# Designing a minibinder against a Rhodanobacteraceae antitoxin-family protein

## The starting design

The starting design is a helical minibinder of 81 residues. Its target is an antitoxin Xre/MbcA/ParS-like toxin-binding domain-containing protein from Rhodanobacteraceae, possibly represented here by a single domain. Every structure and outcome below is computed, and none is measured.

Target sequence: MRRNNSVFAAVAQNLTRIDEIRKAAVAEAFSVLEQHDPEVADILLTQFGDRKRAASWMCASQRCLDGRTAYQALADGDIDGLWDLIAGDSVRDGISPDRV

Starting binder sequence: SELARRIRRGFMRYAYRALAEFLRRGGSEEERREFARIMLEEIDEFLAEVEALAGRDSVIYRKARKAAAKLRTNVKKIRNR

Binder helix 1 supplies most of the contacts. Its Arg8, Arg9, Arg13 and Arg24 form salt bridges with target Asp89, Asp84, Asp80 and Glu39, respectively, while Met12, Tyr16, Arg17 and Ala20 cover a patch that includes target Ile43, Trp83 and Ala87. From binder helix 3, Lys70, Asn74 and Lys77 reach target Thr46 and Gln47.

Each round mutates the best design so far and is compared with it. Mutated residues always belong to the binder.

## Helix 1 and the acidic surface

Round 1 changes Arg9 to His and Val59 to Asn. Arg9 lies against target Asp84 and pairs with its charge, while Val59, in helix 3, has no lasting contact. The predicted effect is negative, and the variant cannot be placed reliably on the target. A shorter, mostly neutral histidine may be a poor partner for the aspartate, though the two mutations are not separated.

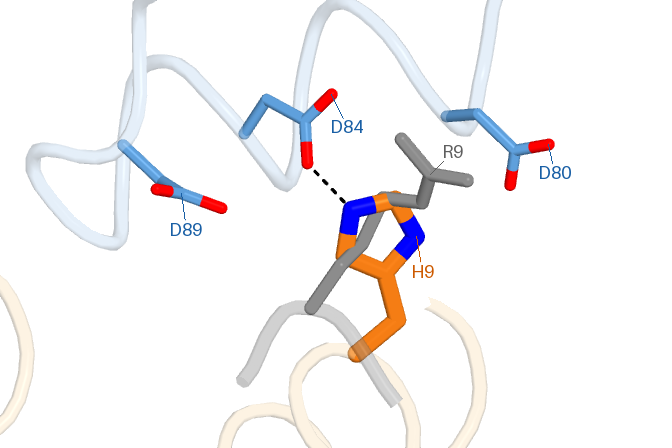
Arg9 to His near Asp80, Asp84 and Asp89, with the old side chain in gray, the new one in orange and target residues in blue. Dashes in these pictures mark polar contacts in a single prediction; the text follows the consensus of the predictions, so the two can differ.

Round 2 tests Arg9 to Lys alone, at the same salt bridge to target Asp84. The calculation disfavors it and finds no dependable binding mode. Since lysine keeps the charge, this arrangement may need arginine's reach or its broad hydrogen-bonding group.

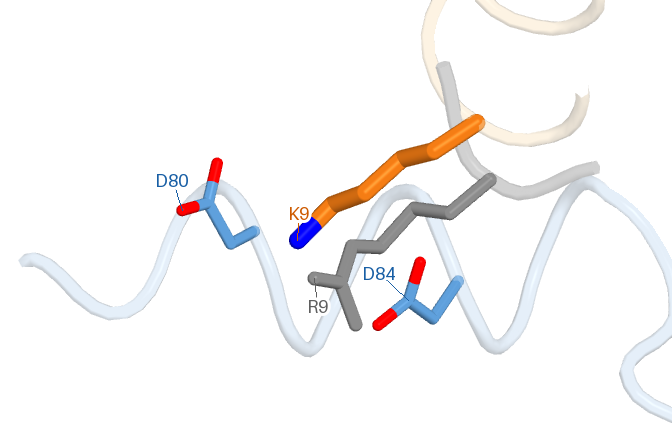
Arg9 to Lys beside target Asp80 and Asp84.

Round 3 pairs Arg5 to Glu with Leu23 to Tyr, both in helix 1. Arg5 has no regular partner, and Leu23 only grazes target Asp42 and Thr46. The modelled interface deteriorates, leaving the binder's position uncertain. Reversing a charge near an acidic surface could contribute, as could the larger ring.

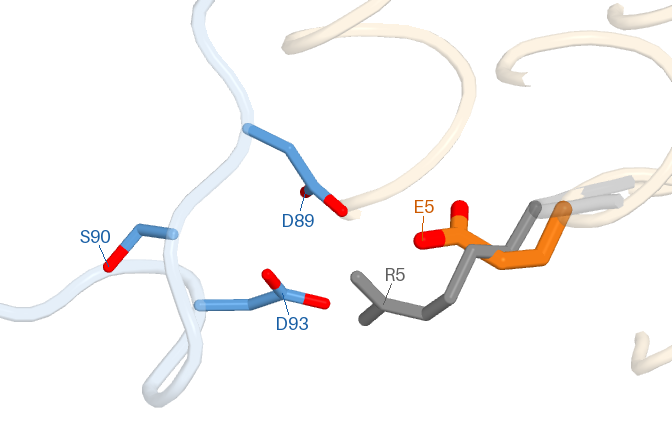
Arg5 to Glu near target Asp89, Ser90 and Asp93, overlaid on the earlier pose.

Round 4 combines Arg5 to Gln, Arg9 to Phe and Val59 to Glu. Of these, only Arg9 holds a steady contact, with target Asp84. The result is a predicted loss, with no trustworthy placement. All three mutations make the binder less positive, which plausibly suits this acidic site poorly.

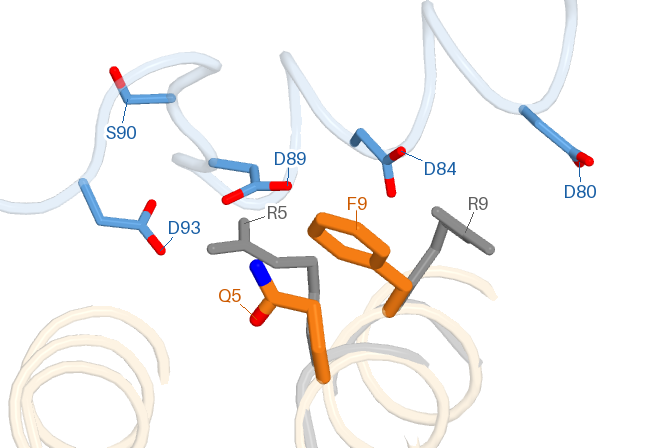
Arg9 to Phe and Arg5 to Gln near target Asp80, Asp84, Asp89 and Asp93, overlaid on the earlier pose.

## Along helix 1 and across to helix 3

Round 5 introduces Arg17 to Pro, Leu23 to Ala and Lys63 to Arg. Arg17 rests on target Trp83, Leu23 is marginal, and Lys63 in helix 3 has no consistent partner. The set is predicted to destabilize the complex, and its geometry is unresolved. Proline is a likely contributor because it interrupts a helix's backbone hydrogen bonds.

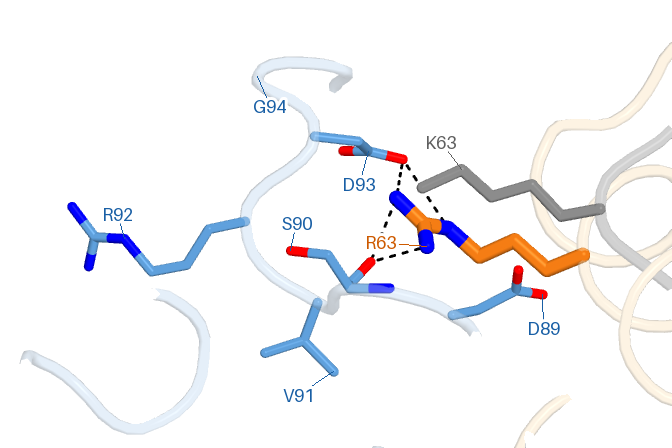
Lys63 to Arg beside the target stretch from Asp89 to Gly94.

In round 6, Arg9 to Val replaces the partner of target Asp84, and Lys63 to Leu alters a position without steady contacts. The predicted effect is negative. No reliable complex emerges, perhaps because two positive side chains become hydrophobic near target aspartates.

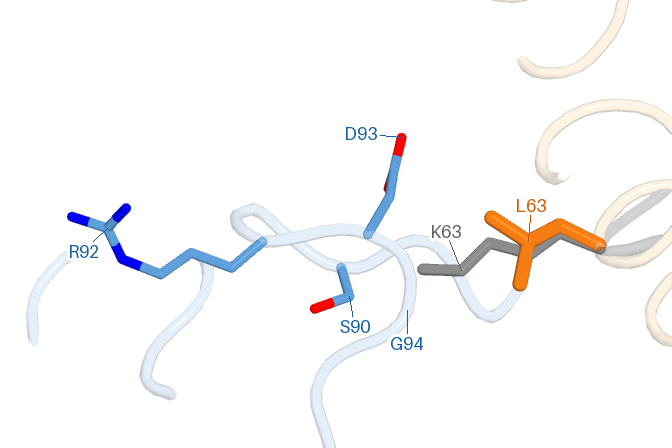
Lys63 to Leu near target Ser90, Arg92, Asp93 and Gly94, overlaid on the earlier pose.

Round 7 makes the mutations Arg9 to Ala, Ala20 to Gly and Leu23 to His. The original residues meet target Asp84, sit against Glu39 and Ile43, and brush Asp42 and Thr46, respectively. The modelled interface deteriorates and has no well-defined arrangement. Besides the missing charge, glycine offers less surface and may loosen the helix.

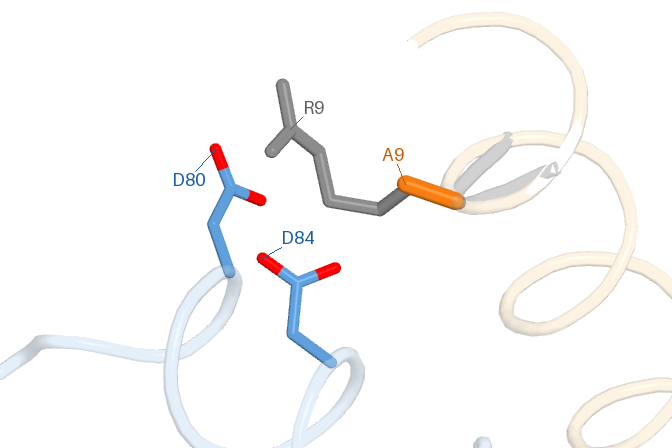
Arg9 to Ala near target Asp80 and Asp84, overlaid on the earlier pose.

Round 8 brings Arg8 to Met, Arg9 to Gln and Val59 to Ser. The arginines bridge to target Asp89 and Asp84, while Val59 has no persistent contact. This combination is disfavored by the calculation, which cannot settle on a placement. Neither replacement for arginine can form a salt bridge, a possible reason for the result.

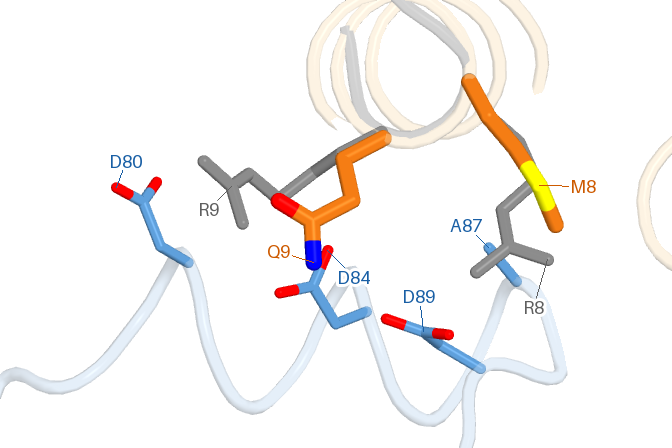
Arg9 to Gln and Arg8 to Met near target Asp80, Asp84, Ala87 and Asp89, overlaid on the earlier pose.

## The face toward target Trp83

Round 9 joins Arg8 to Lys, Arg13 to Trp and Ala20 to Met. Arg8 pairs with target Asp89, Arg13 pairs with Asp80 and leans on Trp83, and Ala20 meets Glu39 and Ile43. A predicted loss follows, without a credible binding mode. Tryptophan cannot replace the ion pair at position 13, but any of the mutations could be responsible.

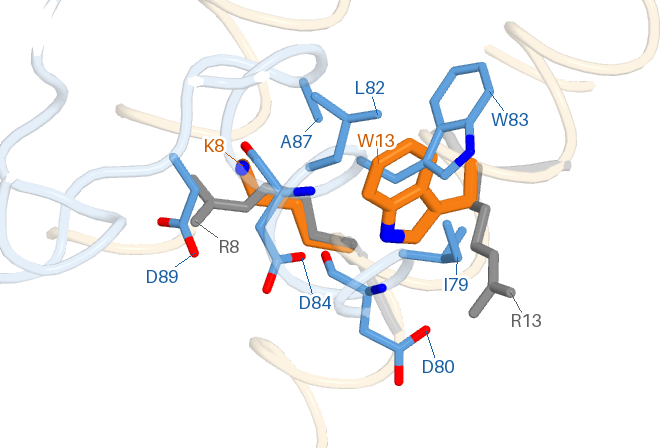
Arg13 to Trp and Arg8 to Lys around target Asp80, Trp83, Asp84 and Asp89, overlaid on the earlier pose.

Round 10 isolates Arg13 to Asn, at the contact with target Asp80 and Trp83. It is predicted to destabilize the complex, and the docking is uncertain. Arginine can offer both a charge to the aspartate and a long flank to the ring, and short, neutral asparagine probably supplies neither.

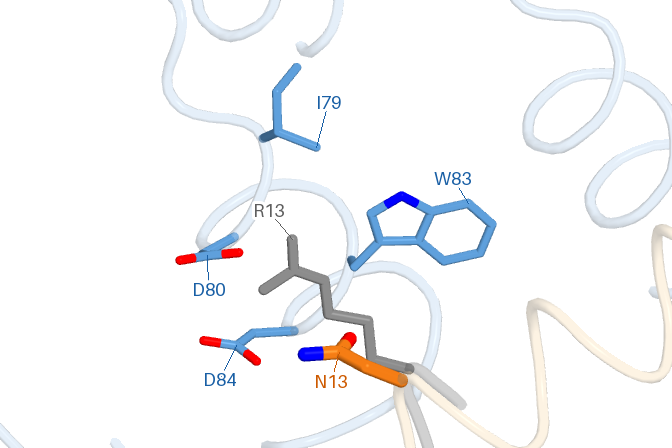
Arg13 to Asn among target Ile79, Asp80, Trp83 and Asp84.

Round 11 applies Arg9 to Gln, Arg13 to Lys and Asn74 to Asp. The arginines engage target Asp84, Asp80 and Trp83, and Asn74 in helix 3 touches Thr46. The predicted effect is negative, again without a secure placement. Reduced positive charge may matter, and lysine cannot be judged separately.

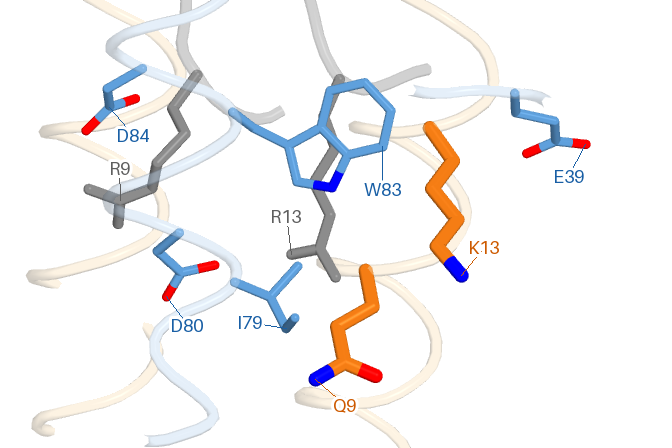
Arg13 to Lys and Arg9 to Gln near target Glu39, Asp80, Trp83 and Asp84.

Round 12 consists of Arg9 to Ile, Tyr16 to Pro and Leu23 to Phe. Arg9 pairs with target Asp84 and Leu23 is peripheral, whereas Tyr16 contacts Ile43, Gln47 and Trp83 and hydrogen-bonds to Gln47. The calculation disfavors the variant and leaves its position in doubt. Proline removes a central ring and probably distorts the helix, on top of the lost arginine.

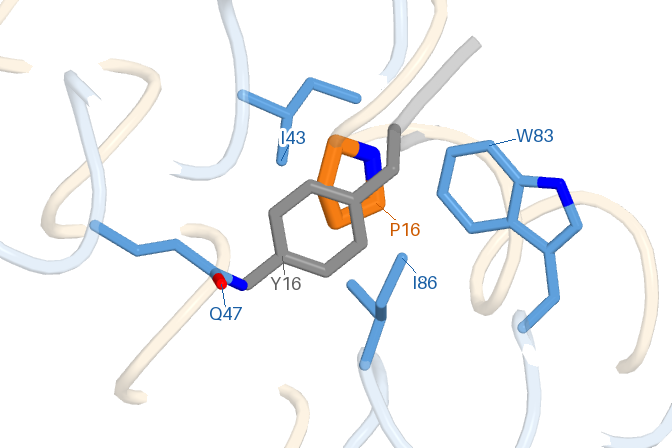
Tyr16 to Pro among target Ile43, Gln47, Trp83 and Ile86, overlaid on the earlier pose.

## The edges of the hydrophobic patch

Round 13 tests Leu23 to Tyr by itself, where leucine skims target Asp42 and Thr46. The modelled interface deteriorates, and no reliable geometry is found. This mutation could therefore account for round 3, although such slight contacts do not explain why.

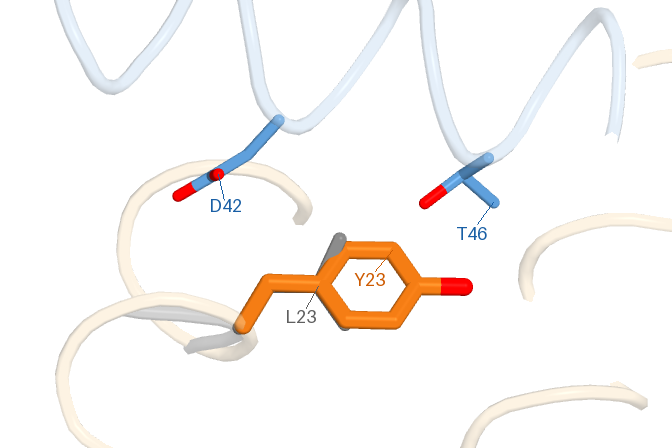
Leu23 to Tyr near target Asp42 and Thr46, overlaid on the earlier pose.

Round 14 changes Ala67 to Leu in helix 3, where alanine makes glancing contact with target Ala87. The outcome is a predicted loss with an uncertain binding mode. The contacts give no clear cause.

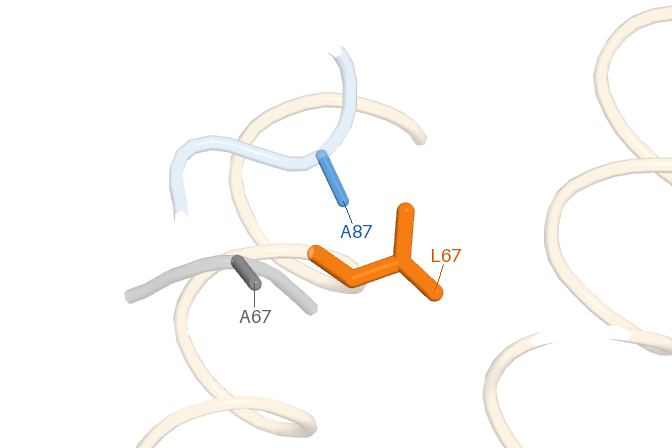
Ala67 to Leu beside target Ala87.

Round 15 changes Ala20 to Ile, where alanine sits against target Glu39 and Ile43. The predicted effect is strongly positive, and this becomes the best design so far. Ile20 keeps both partners and also reaches target Val40 and Trp83, probably filling hydrophobic space that alanine leaves open. Glycine and methionine appear here only alongside other mutations, so they allow no clean comparison.

The binder also shifts. Its Tyr16 gains contact with target Ile86, and Arg9 loses its salt bridge to Asp84. Binder Arg13 leaves Trp83 and moves its salt bridge from Asp80 to Asp84, while lying against Asp80.

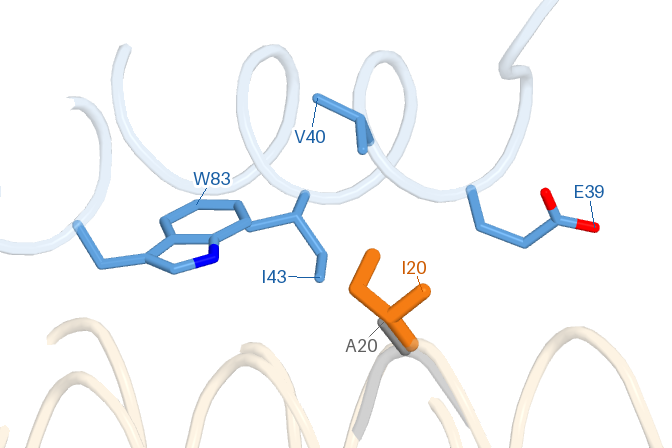
Ala20 to Ile among target Glu39, Val40, Ile43 and Trp83, with the old binder overlaid on the new pose.

## Where both helices meet the target

Round 16 adds Met12 to Val, Lys63 to Ser and Asn74 to His to the Ile20 design. In this pose, Met12 touches target Ala87, Lys63 bridges to Asp93, and Asn74 contacts Ile43 and Thr46. The modelled interface improves, and all three mutations are carried forward.

Val12 meets target Trp83 as well as Ala87. His74 retains the asparagine's partners and adds a hydrogen bond to Gln47, while Ser63 gives up the salt bridge and just reaches Asp89. Elsewhere, binder Lys70 gains contact with target Ala87 and a hydrogen bond to the Ile86 backbone, Tyr16 loses its hydrogen bond to Gln47, and Thr73 leaves Thr46. A closer fit at positions 12 and 74 may outweigh the losses, but no mutation is isolated.

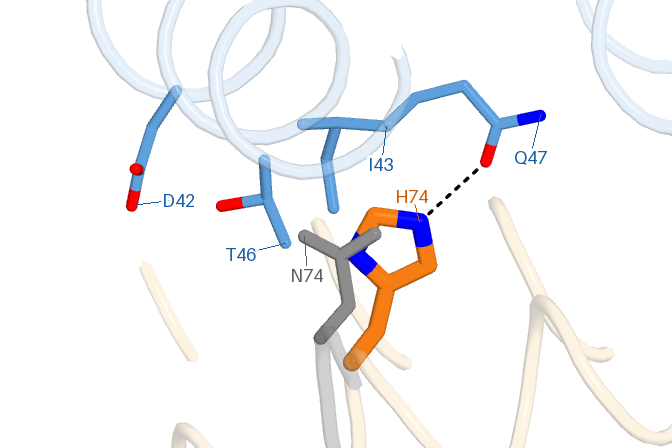
Asn74 to His beside target Asp42, Ile43, Thr46 and Gln47.

Round 17 tries Val12 to Leu, Leu23 to Glu and Arg24 to Lys. Val12 contacts target Trp83 and Ala87, Leu23 now lies against Glu39 and Ile43, and Arg24 bridges to Asp37 and Glu39. The set is predicted to destabilize the complex and is dropped.

Leu12 keeps the same partners, but Glu23 and Lys24 hold no steady contacts. The binder moves: its Arg5 and Arg8 pair with target Asp84, Arg13 leaves Asp80 and Asp84, and Tyr16 leaves Trp83. Losing leucine's nonpolar contact and arginine's salt bridges plausibly releases this end of helix 1.

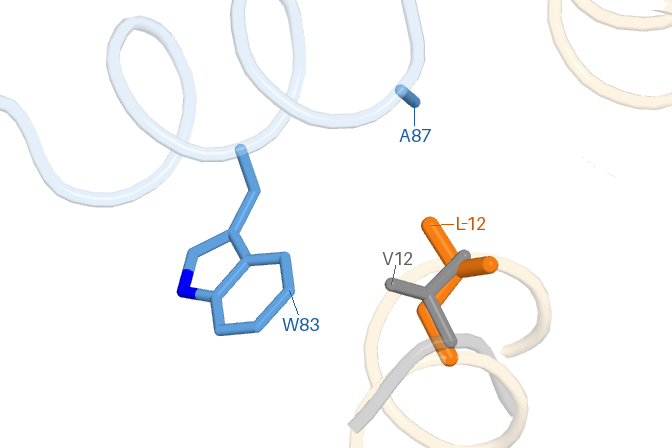
Val12 to Leu near target Trp83 and Ala87, with the old binder overlaid on the new pose.

Round 18 makes Ala67 to Leu and Lys70 to Arg in the round 16 design. Ala67 grazes target Ala87, while Lys70 contacts Gln47 and Ala87 and hydrogen-bonds to the Ile86 backbone. The calculation favors the pair, and both are kept.

Arg70 hydrogen-bonds to the backbone of target Ile86, Ala87, Gly88 and Val91, forms a salt bridge with Asp93 and rests on Ile95. Its guanidinium group suits a helix end and loop rich in backbone carbonyls. Leu67 remains marginal and is disfavored alone in the starting design, so Arg70 is the likelier source of the predicted gain, although it is not tested separately.

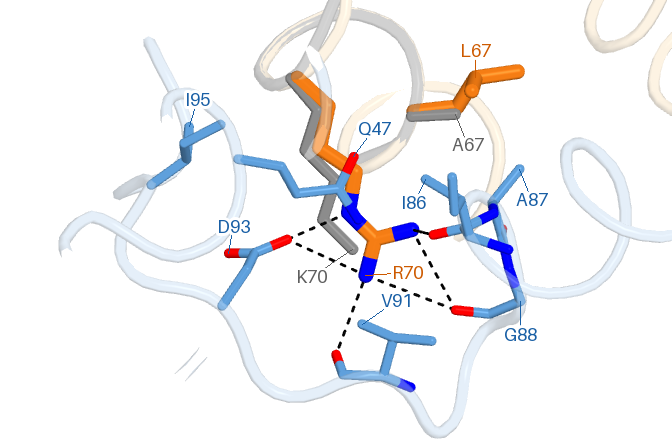
Lys70 to Arg and Ala67 to Leu near target Gln47, Ile86, Ala87, Gly88, Val91, Asp93 and Ile95.

## The resulting complex

The round 18 design is the best overall, with a confidently modelled interface and a large predicted gain over the start. It carries Val12, Ile20, Ser63, Leu67, Arg70 and His74.

Final binder sequence: SELARRIRRGFVRYAYRALIEFLRRGGSEEERREFARIMLEEIDEFLAEVEALAGRDSVIYRSARKLAARLRTHVKKIRNR

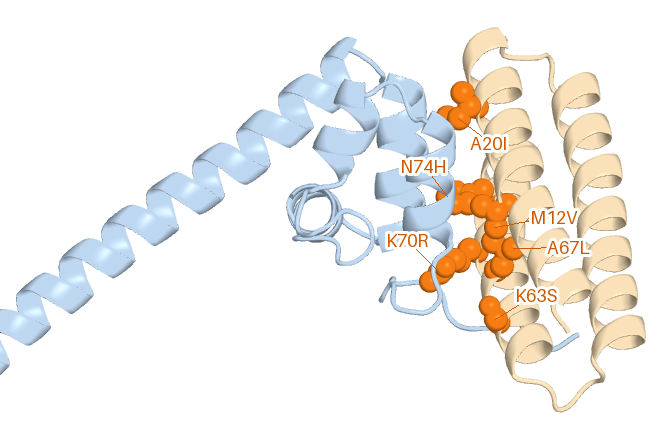
The final complex, with the target in pale blue, the binder in pale orange and the side chains that differ from the start as orange spheres.

## What this target wants from a binder

The predictions favor nonpolar cover over target Val40, Ile43, Trp83, Ile86 and Ala87. Isoleucine at binder position 20 has the clearest support, accompanied by compact Val12, aromatic Tyr16, and Leu19 and Leu23.

Around that core, they favor arginines facing acidic residues: binder Arg8 with target Asp89, Arg13 with Asp84, Arg17 with Asp80, and Arg24 with Asp37 and Glu39. Binder Arg9 tolerates none of the tested replacements in the starting pose, but has no steady contact in the final one.

On helix 3, the favored design uses Arg70 to engage the target loop's backbone and Asp93. Binder Ser63 and Lys66 hydrogen-bond to target Asp89, His74 fits against Ile43, Thr46 and Gln47, and Lys77 pairs with Asp42.

The calculations argue against removing helix 1 arginines, even for lysine, and against tyrosine at position 23. With less certainty, since they occur only in combinations, they also disfavor added acidic residues and proline or glycine within helix 1.